Fitting a minibinder to a DUF3572 domain-containing protein

A proline, with an isoleucine beside it, marks one side of a mostly helical site on a DUF3572 domain-containing protein from Hyphomicrobiales. Against this target lies a helical minibinder of 82 residues. Every structure and every effect on binding described here is computed, not measured.

Target sequence: MQKRPEMQKIAAADPQEVAIAILGWLANEPDMLGRFLALSGVAPIDLRAHMADPGFQAGLLDFVMQDEPSLMTFCEVSGFAPEAVAAAWNKLSGPGLASGEY

Starting binder sequence: MTKKEAIKKLKKELKKSIKEAKENNFSKEELFILATANWGWAKDVLGLDEDDEIFIILKKAKEESKDFLEAFERLLKVLESQ

Backbone model:
Amino acid sequence: MQKRPEMQKIAAADPQEVAIAILGWLANEPDMLGRFLALSGVAPIDLRAHMADPGFQAGLLDFVMQDEPSLMTFCEVSGFAPEAVAAAWNKLSGPGLASGEY
Amino acid sequence: MTKKEAIKKLKKELKKSIKEAKENNFSKEELFILATANWGWAKDVLGLDEDDEIFIILKKAKEESKDFLEAFERLLKVLESQ
Repeated sequence: MQKRPEMQKIAAADPQEVAIAILGWLANEPDMLGRFLALSGVAPIDLRAHMADPGFQAGLLDFVMQDEPSLMTFCEVSGFAPEAVAAAWNKLSGPGLASGEY
Repeated sequence: MTKKEAIKKLKKELKKSIKEAKENNFSKEELFILATANWGWAKDVLGLDEDDEIFIILKKAKEESKDFLEAFERLLKVLESQ
């Protein structure tokens, strides 16, 4: 048996679940986490306090969605399908946010 | 920014990290994330050289994956000697 469950691409996911997975991925990536902190203006100690905040979760999804290589790398390590991540991003970017970016 | 300014800012952030971790009994996972965050922040926001002894201490703590709070305190002592 494989150590982790045999991962087929996860086709549907709750946006909070995807955001938590993104932070879990960044926890092993000092360069990427540093870039996120620089872009977001969040200090290291404040990460924990923001985790339940939908705006912060949207920021994590924006960070991964900013370019295809970042999205593909995250999907490879997480098991989410790119379409599932994009759908989660769209849910947090609902009509009231008005960006229109996909 | 100058290296002296960056070290001053890192000292402030580490003091806050140590204080909050102790007061809130951060888990090993929370400390692991906090260590990666301080590393990335020091590098990308403060512009500290990744070859600095600062990052050697954090790298060793990550490899041992146990005593990030001790590693933070050791790093703070090194920075205070500057």

The proline is target Pro44. It and Ile45 meet the binder's first two helices, while helix 2 also crosses target Ala27, Pro30, Leu33 and Leu37. Target Asp31 and Arg48 add charge to the site. Each mutant is made from the current lead, the best binder so far, which at first is the starting design.

The first mutant combines F26D, G40A and E63K. Binder Phe26, in a loop, rests on target Ile45 and Arg48, Gly40 in helix 2 grazes target Pro30 and Gly34, and Glu63 in helix 3 has no steady contact. Next to the current lead, this variant is predicted to bind worse. Asp26 forms a salt bridge with Arg48, but the binder shifts and loses some packing around Pro44 and Ile45, which the added charge pairing may not repay.

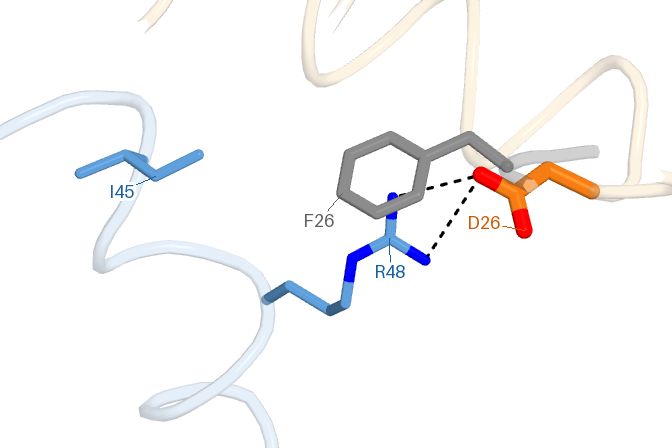
F26D beside target Ile45 and Arg48, with the old side chain gray, the new one orange and target residues blue. Only one of the repeated predictions is pictured each time, with dashes for its possible hydrogen bonds; only those that persist from model to model count as bonds in the text.

K62R alters a helix 3 lysine that only brushes target Ala27, Asn28 and Pro30. The computed interface is likely as good as that of the current lead. Arg62 gains a hydrogen bond to the Ala27 backbone, while binder Glu30 loses its packing against target Arg48, so the changes may cancel.

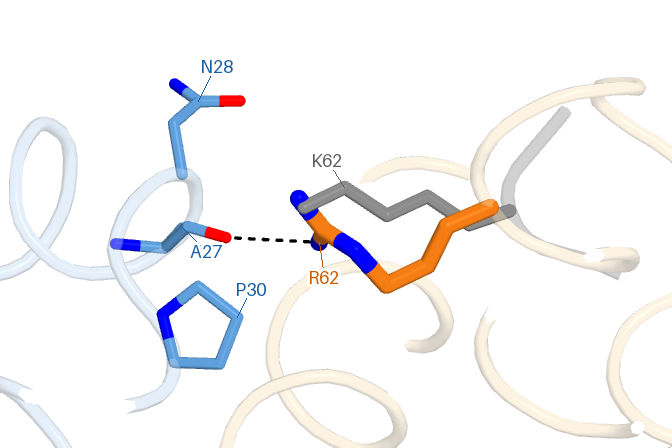
K62R with target Ala27, Asn28 and Pro30.

N24E puts an acid in helix 1, where Asn24 just reaches target Arg48. Predicted affinity is maintained. Glu24 makes a salt bridge with the arginine, perhaps worth little because both charges must give up favorable contact with water.

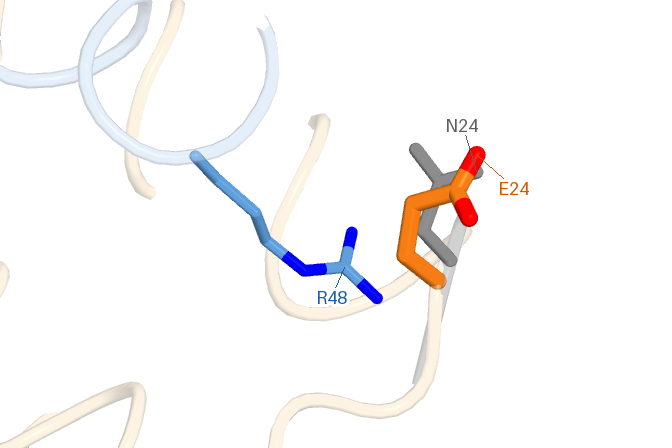
N24E beside target Arg48.

E13S, G40M and W41L come together. Glu13 in helix 1 lies against target Pro44 and Ile45 and hydrogen-bonds to the Ile45 backbone, Gly40 skims target Pro30 and Gly34, and Trp41 in helix 2 covers target Leu37 and Pro44. This mutant is predicted to bind far worse, and it cannot be placed reliably on the target. Lost contacts around the proline or crowding by methionine could each be responsible.

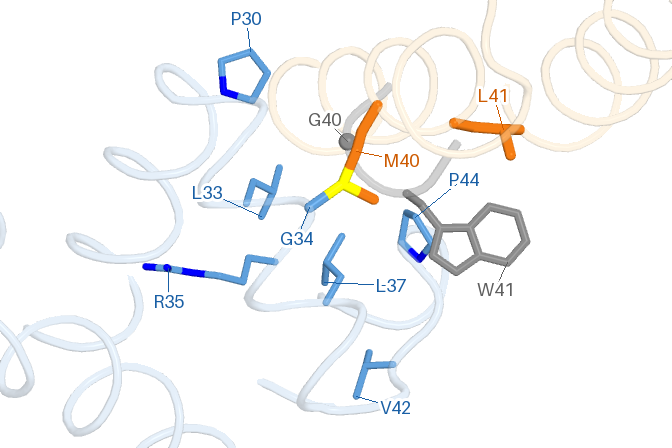
G40M and W41L among target Pro30, Gly34, Leu37 and Pro44.

The next mutant carries K16A, I33M and T36D. Binder Lys16 lightly touches target Ile45, and binder Ile33 grazes target Ala27, Leu33 and Leu47. Thr36 in helix 2 nestles among target Ala27, Pro30 and Leu33, hydrogen-bonding to the Ala27 backbone. The modelled interface is much poorer than the current lead's, with no dependable binding geometry. Burying a carboxylate at position 36 is a plausible cause, though the other substitutions may contribute.

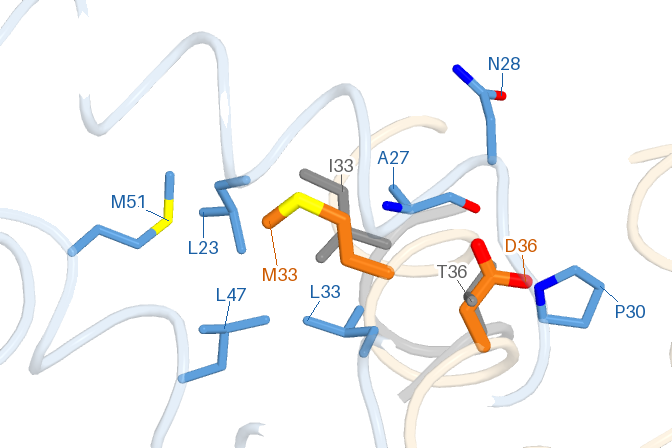
T36D and I33M near target Ala27, Pro30, Leu33 and Leu47.

E20V, F32V and L34Q change three packing residues. Glu20 in helix 1 meets target Ile45, while in helix 2 Phe32 meets target Ala27 and Asn28, and Leu34 meets target Pro44 and Ile45. Expected affinity decreases. Val20 keeps its contact, Val32 hardly reaches Ala27, and Gln34 trades packing for a hydrogen bond to the Pro44 backbone. Binder Phe26 also leaves Ile45. A polar amide may suit this nonpolar patch poorly, but its effect is not isolated.

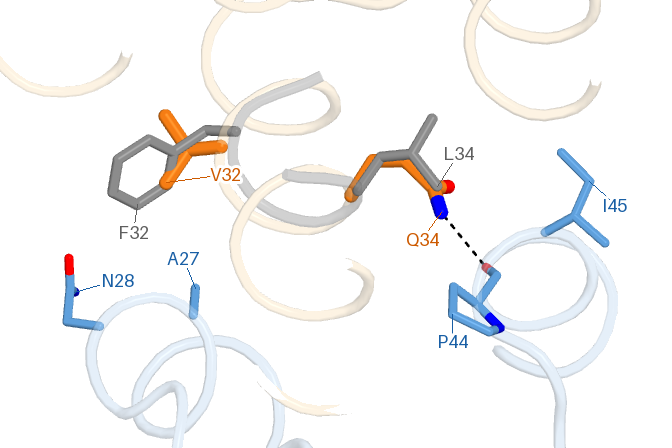
L34Q and F32V with target Ala27, Asn28, Pro44 and Ile45.

N38L replaces a helix 2 asparagine that sits against target Pro44. Next to the current lead, the variant is predicted to bind better, and it takes over as lead. Leu38 touches the same proline, so the gain probably lies in the kind of contact. A proline ring offers an amide no hydrogen-bonding partner, whereas leucine matches hydrocarbon with hydrocarbon.

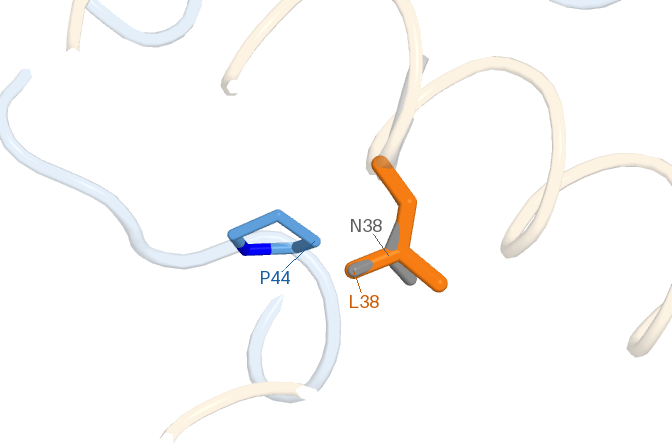
N38L against target Pro44.

With Leu38 in place, F26D and G40A return alongside D44Y. Phe26 rests on target Ile45 and Arg48, Gly40 makes only glancing contact, and Asp44 in helix 2 touches target Gly34 and bonds to the backbone of target Arg35. The computed interface is about equal to the current lead's. Asp26 again pairs with Arg48, Ala40 reaches target Leu33, and Tyr44 lies on target Asp31 and Gly34, hydrogen-bonding to the former. These gains may offset losses, including those of binder Lys16 with target Ile45 and Asp46.

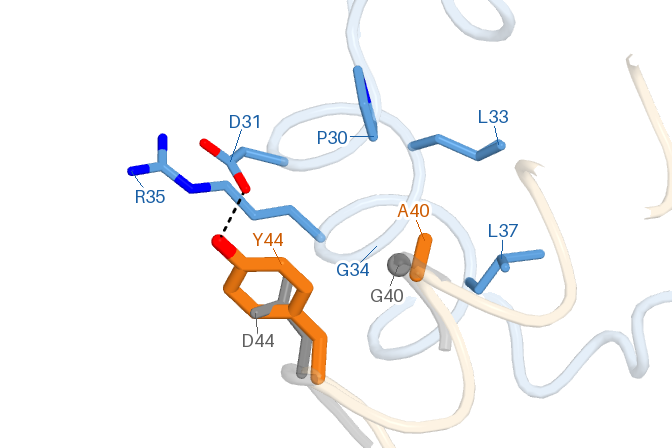
D44Y and G40A near target Asp31, Leu33 and Gly34.

F26I, L34K and A37L all fall around target Pro44 and Ile45. Phe26 and Leu34 share the isoleucine, and binder Ala37 in helix 2 fits against target Leu33 and Pro44. Predicted affinity falls steeply, and no trustworthy complex emerges. A charge on the nonpolar patch and extra bulk in the alanine's place are both reasonable suspects.

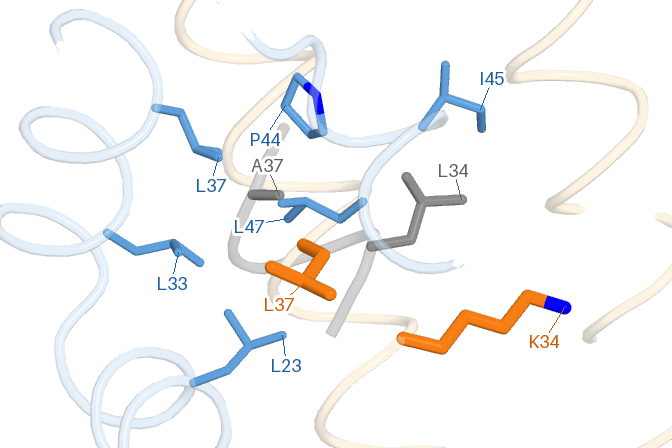
A37L and L34K among target Leu33, Leu37, Pro44 and Ile45.

E13K, L34F and W41Y each replace a residue touching target Pro44, with Glu13 also bonding to the target backbone at Ile45. This variant is expected to bind far worse than the current lead. Its position on the target is uncertain, so the cause can only be inferred. Lysine cannot accept a hydrogen bond as glutamate can, and the two new rings may fit the proline poorly.

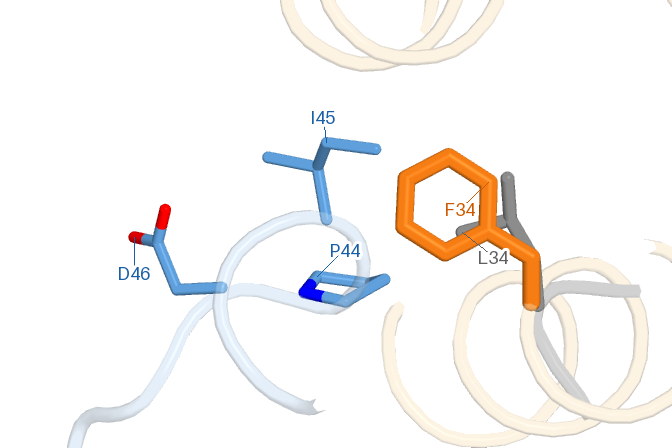
L34F, laid onto the earlier design's pose, with target Pro44, Ile45 and Asp46.

Another mutant joins D44N, K62R and V78Y. Asp44 contacts target Gly34 and Arg35, Lys62 brushes target Ala27 and Pro30, and Val78 in helix 4 has no lasting contact. The modelled interface is better, and all three substitutions are carried forward. Asn44 hydrogen-bonds to both the side chain and backbone of target Asp31, Arg62 bonds to the Ala27 backbone, and Tyr78 stays out of the interface. The new bonds may help together, but K62R alone made no clear difference earlier, and no single substitution can take the credit.

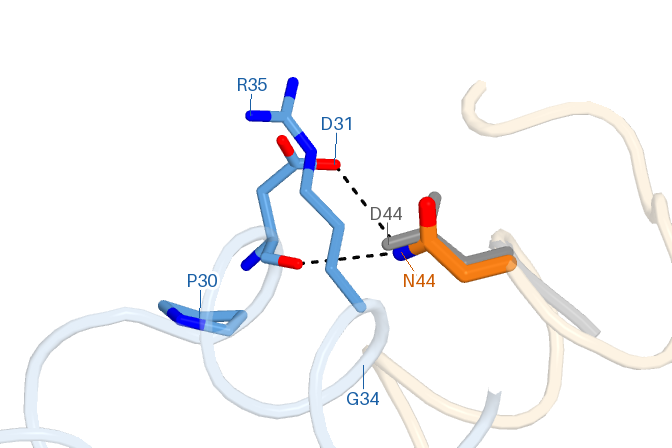
D44N with target Pro30, Asp31, Gly34 and Arg35.

K3R, W39Q and F55I follow. Trp39 in helix 2 leans on target Pro30, whereas Lys3 in helix 1 and Phe55 in helix 3 make no steady contact. Predicted affinity increases, and this mutant becomes the current lead. Gln39 still lies on Pro30, Arg3 and Ile55 remain off the target, and binder Glu20 comes near the like charge of target Asp46. These contacts do not explain the gain.

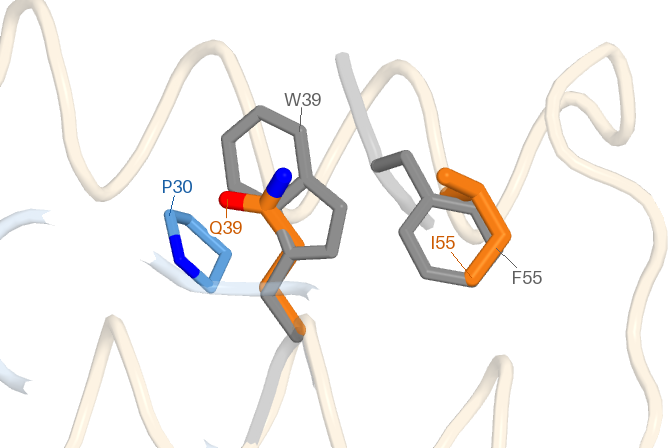
W39Q and F55I with target Pro30.

L34V shortens the leucine lying across target Pro44 and Ile45. The variant is predicted to bind about as well as the current lead, which keeps its leucine. Val34 only skims Ile45, suggesting that close packing here is dispensable when the replacement is small and nonpolar.

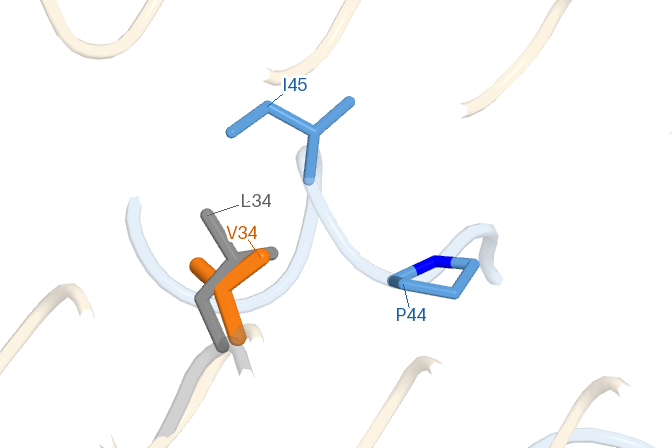
L34V beside target Pro44 and Ile45.

T36W puts an indole where threonine bonds to the target's Ala27 backbone and fits against its Pro30 and Leu33. The computed interface is far worse than that of the current lead. Trp36 keeps the hydrogen bond but touches target Asn28 instead of Leu33. Binder Ala37 also loses Leu33, and binder Arg62 loses Ala27 and Pro30. The large ring probably pushes its neighbors off the target.

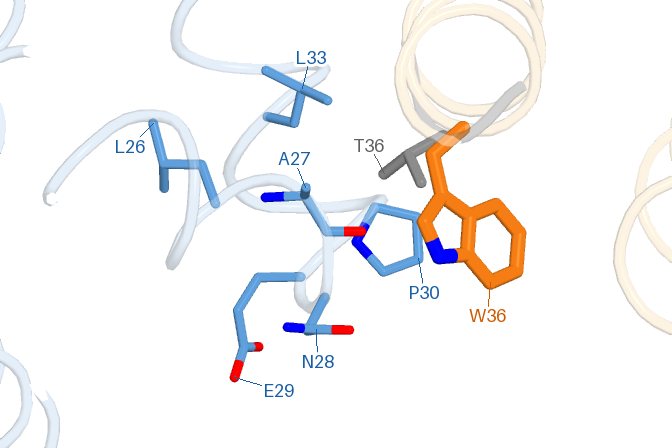
T36W among target Ala27, Asn28, Pro30 and Leu33.

N44T removes the binder amide that bonds to target Asp31 and rests on target Gly34 and Arg35. Expected affinity holds steady, and the lead is unchanged. Thr44 keeps the packing without the hydrogen bonds, which suggests that those bonds contribute little.

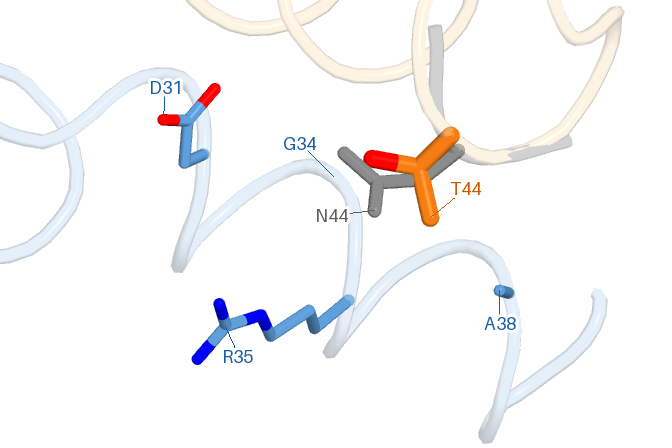
N44T with target Asp31, Gly34, Arg35 and Ala38.

N44E replaces the same asparagine, the partner of target Asp31, with an acid. Next to the current lead, this variant is predicted to bind equally well, and Asn44 stays. Glu44 sits near the like charge of Asp31 yet still lies against target Gly34 and Arg35. Water or the nearby arginine may soften the repulsion.

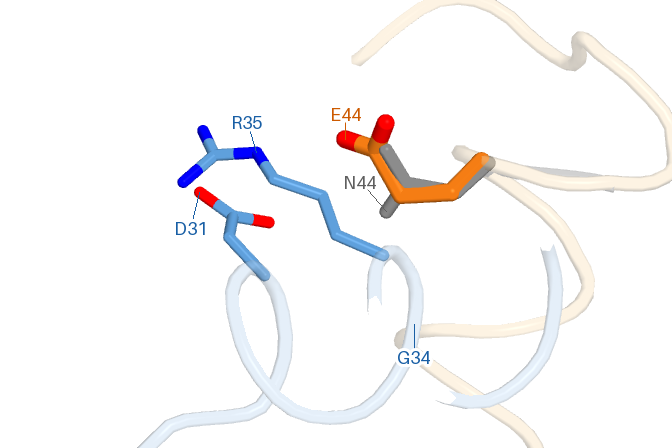
N44E beside target Asp31, Gly34 and Arg35.

F26Y, I33V and A37L are combined next. Phe26 covers target Ile45 and Arg48, binder Ile33 grazes target Ala27, Leu33 and Leu47, and binder Ala37 meets target Leu33 and Pro44. The modelled interface is worse than the current lead's. Tyr26 keeps both partners, Val33 only brushes Ala27, and the new leucine reaches on to target Leu37 and Leu47. However, binder Ser17 and Glu30 lose their packing on Ile45 and Arg48, respectively. The leucine may act as a wedge, gaining contacts at the expense of others, although it is not tested alone.

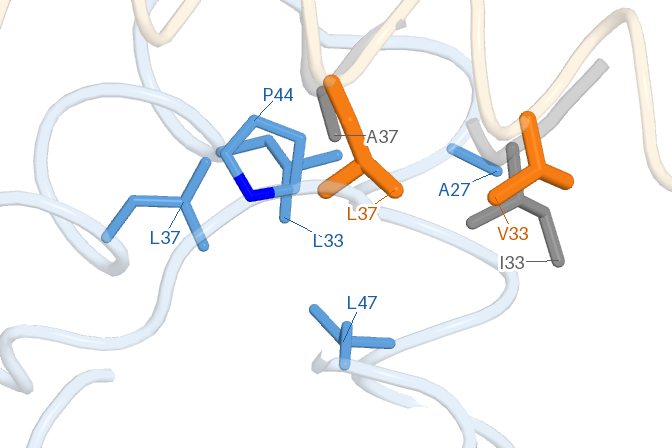
A37L and I33V with target Ala27, Leu33, Leu37, Pro44 and Leu47.

E13K, F26S and R62V span the site. Glu13 and Arg62 hydrogen-bond to the target backbone at Ile45 and Ala27, respectively, and Phe26 lies on target Ile45 and Arg48. Predicted affinity drops sharply, leaving no well-defined placement. Giving up both backbone bonds and an aromatic contact at once probably leaves too little to orient the binder.

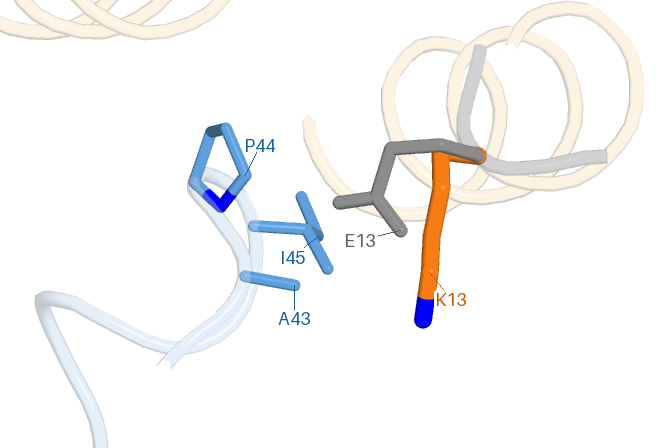
E13K near target Ala43, Pro44 and Ile45.

E30R, W41K and V45L all lie in helix 2. Glu30 forms a salt bridge with target Arg48, Trp41 covers target Leu37 and Pro44, and Val45 touches target Ala38. This mutant is predicted to bind far worse than the current lead, and its contacts cannot be read with confidence. Repulsion from Arg48 and a charge in place of the indole are both plausible causes.

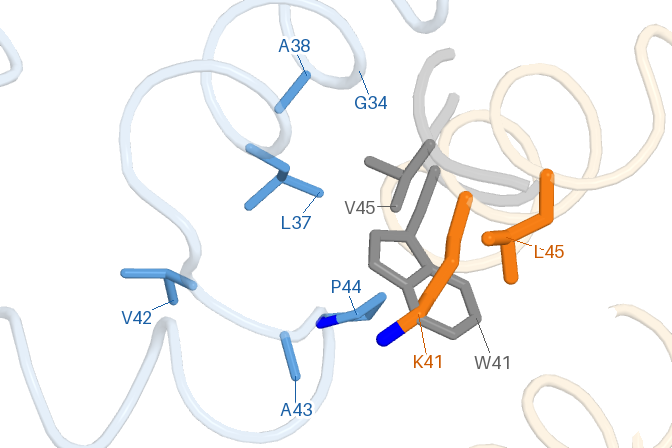
W41K and V45L, laid onto the earlier design's pose, with target Leu37, Ala38 and Pro44.

The best design overall carries K3R, N38L, W39Q, D44N, F55I, K62R and V78Y. It is predicted to bind far better than the starting design, and its interface is modelled with confidence.

Final binder sequence: MTRKEAIKKLKKELKKSIKEAKENNFSKEELFILATALQGWAKNVLGLDEDDEIIIILKKAREESKDFLEAFERLLKYLESQ

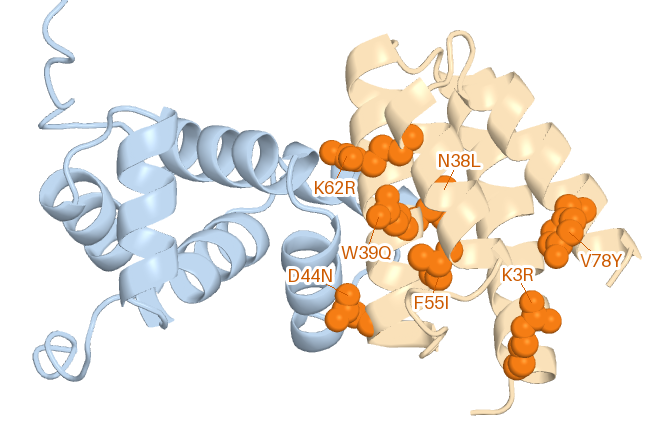
The whole final complex, with the target pale blue, the binder pale orange and side chains that differ from the start as orange spheres.

The predictions favor a binder that surrounds target Pro44 and Ile45 with nonpolar surface, supplied here by Phe26, Leu34, Ala37, Leu38 and Trp41. Leucine at position 38 is the one gain traced to a single substitution. Polar groups complete the fit: binder Glu13 bonds to the target backbone at Ile45, Thr36 and Arg62 do so at Ala27, and Lys16, Glu30 and Lys43 pair with target Asp46, Arg48 and Asp31, respectively. Binder position 44 accepts varied polar side chains, position 34 accepts valine, and position 39 needs no aromatic ring.

The predictions also favor small, uncharged side chains at binder positions 36 and 37. They disfavor positive charge at 13, 30, 34 and 41, although, apart from bulk at 36, these warnings rest on combined substitutions. An extra salt bridge or hydrogen bond is not by itself expected to strengthen binding, and is best avoided if it disturbs the packing around the target's proline and isoleucine.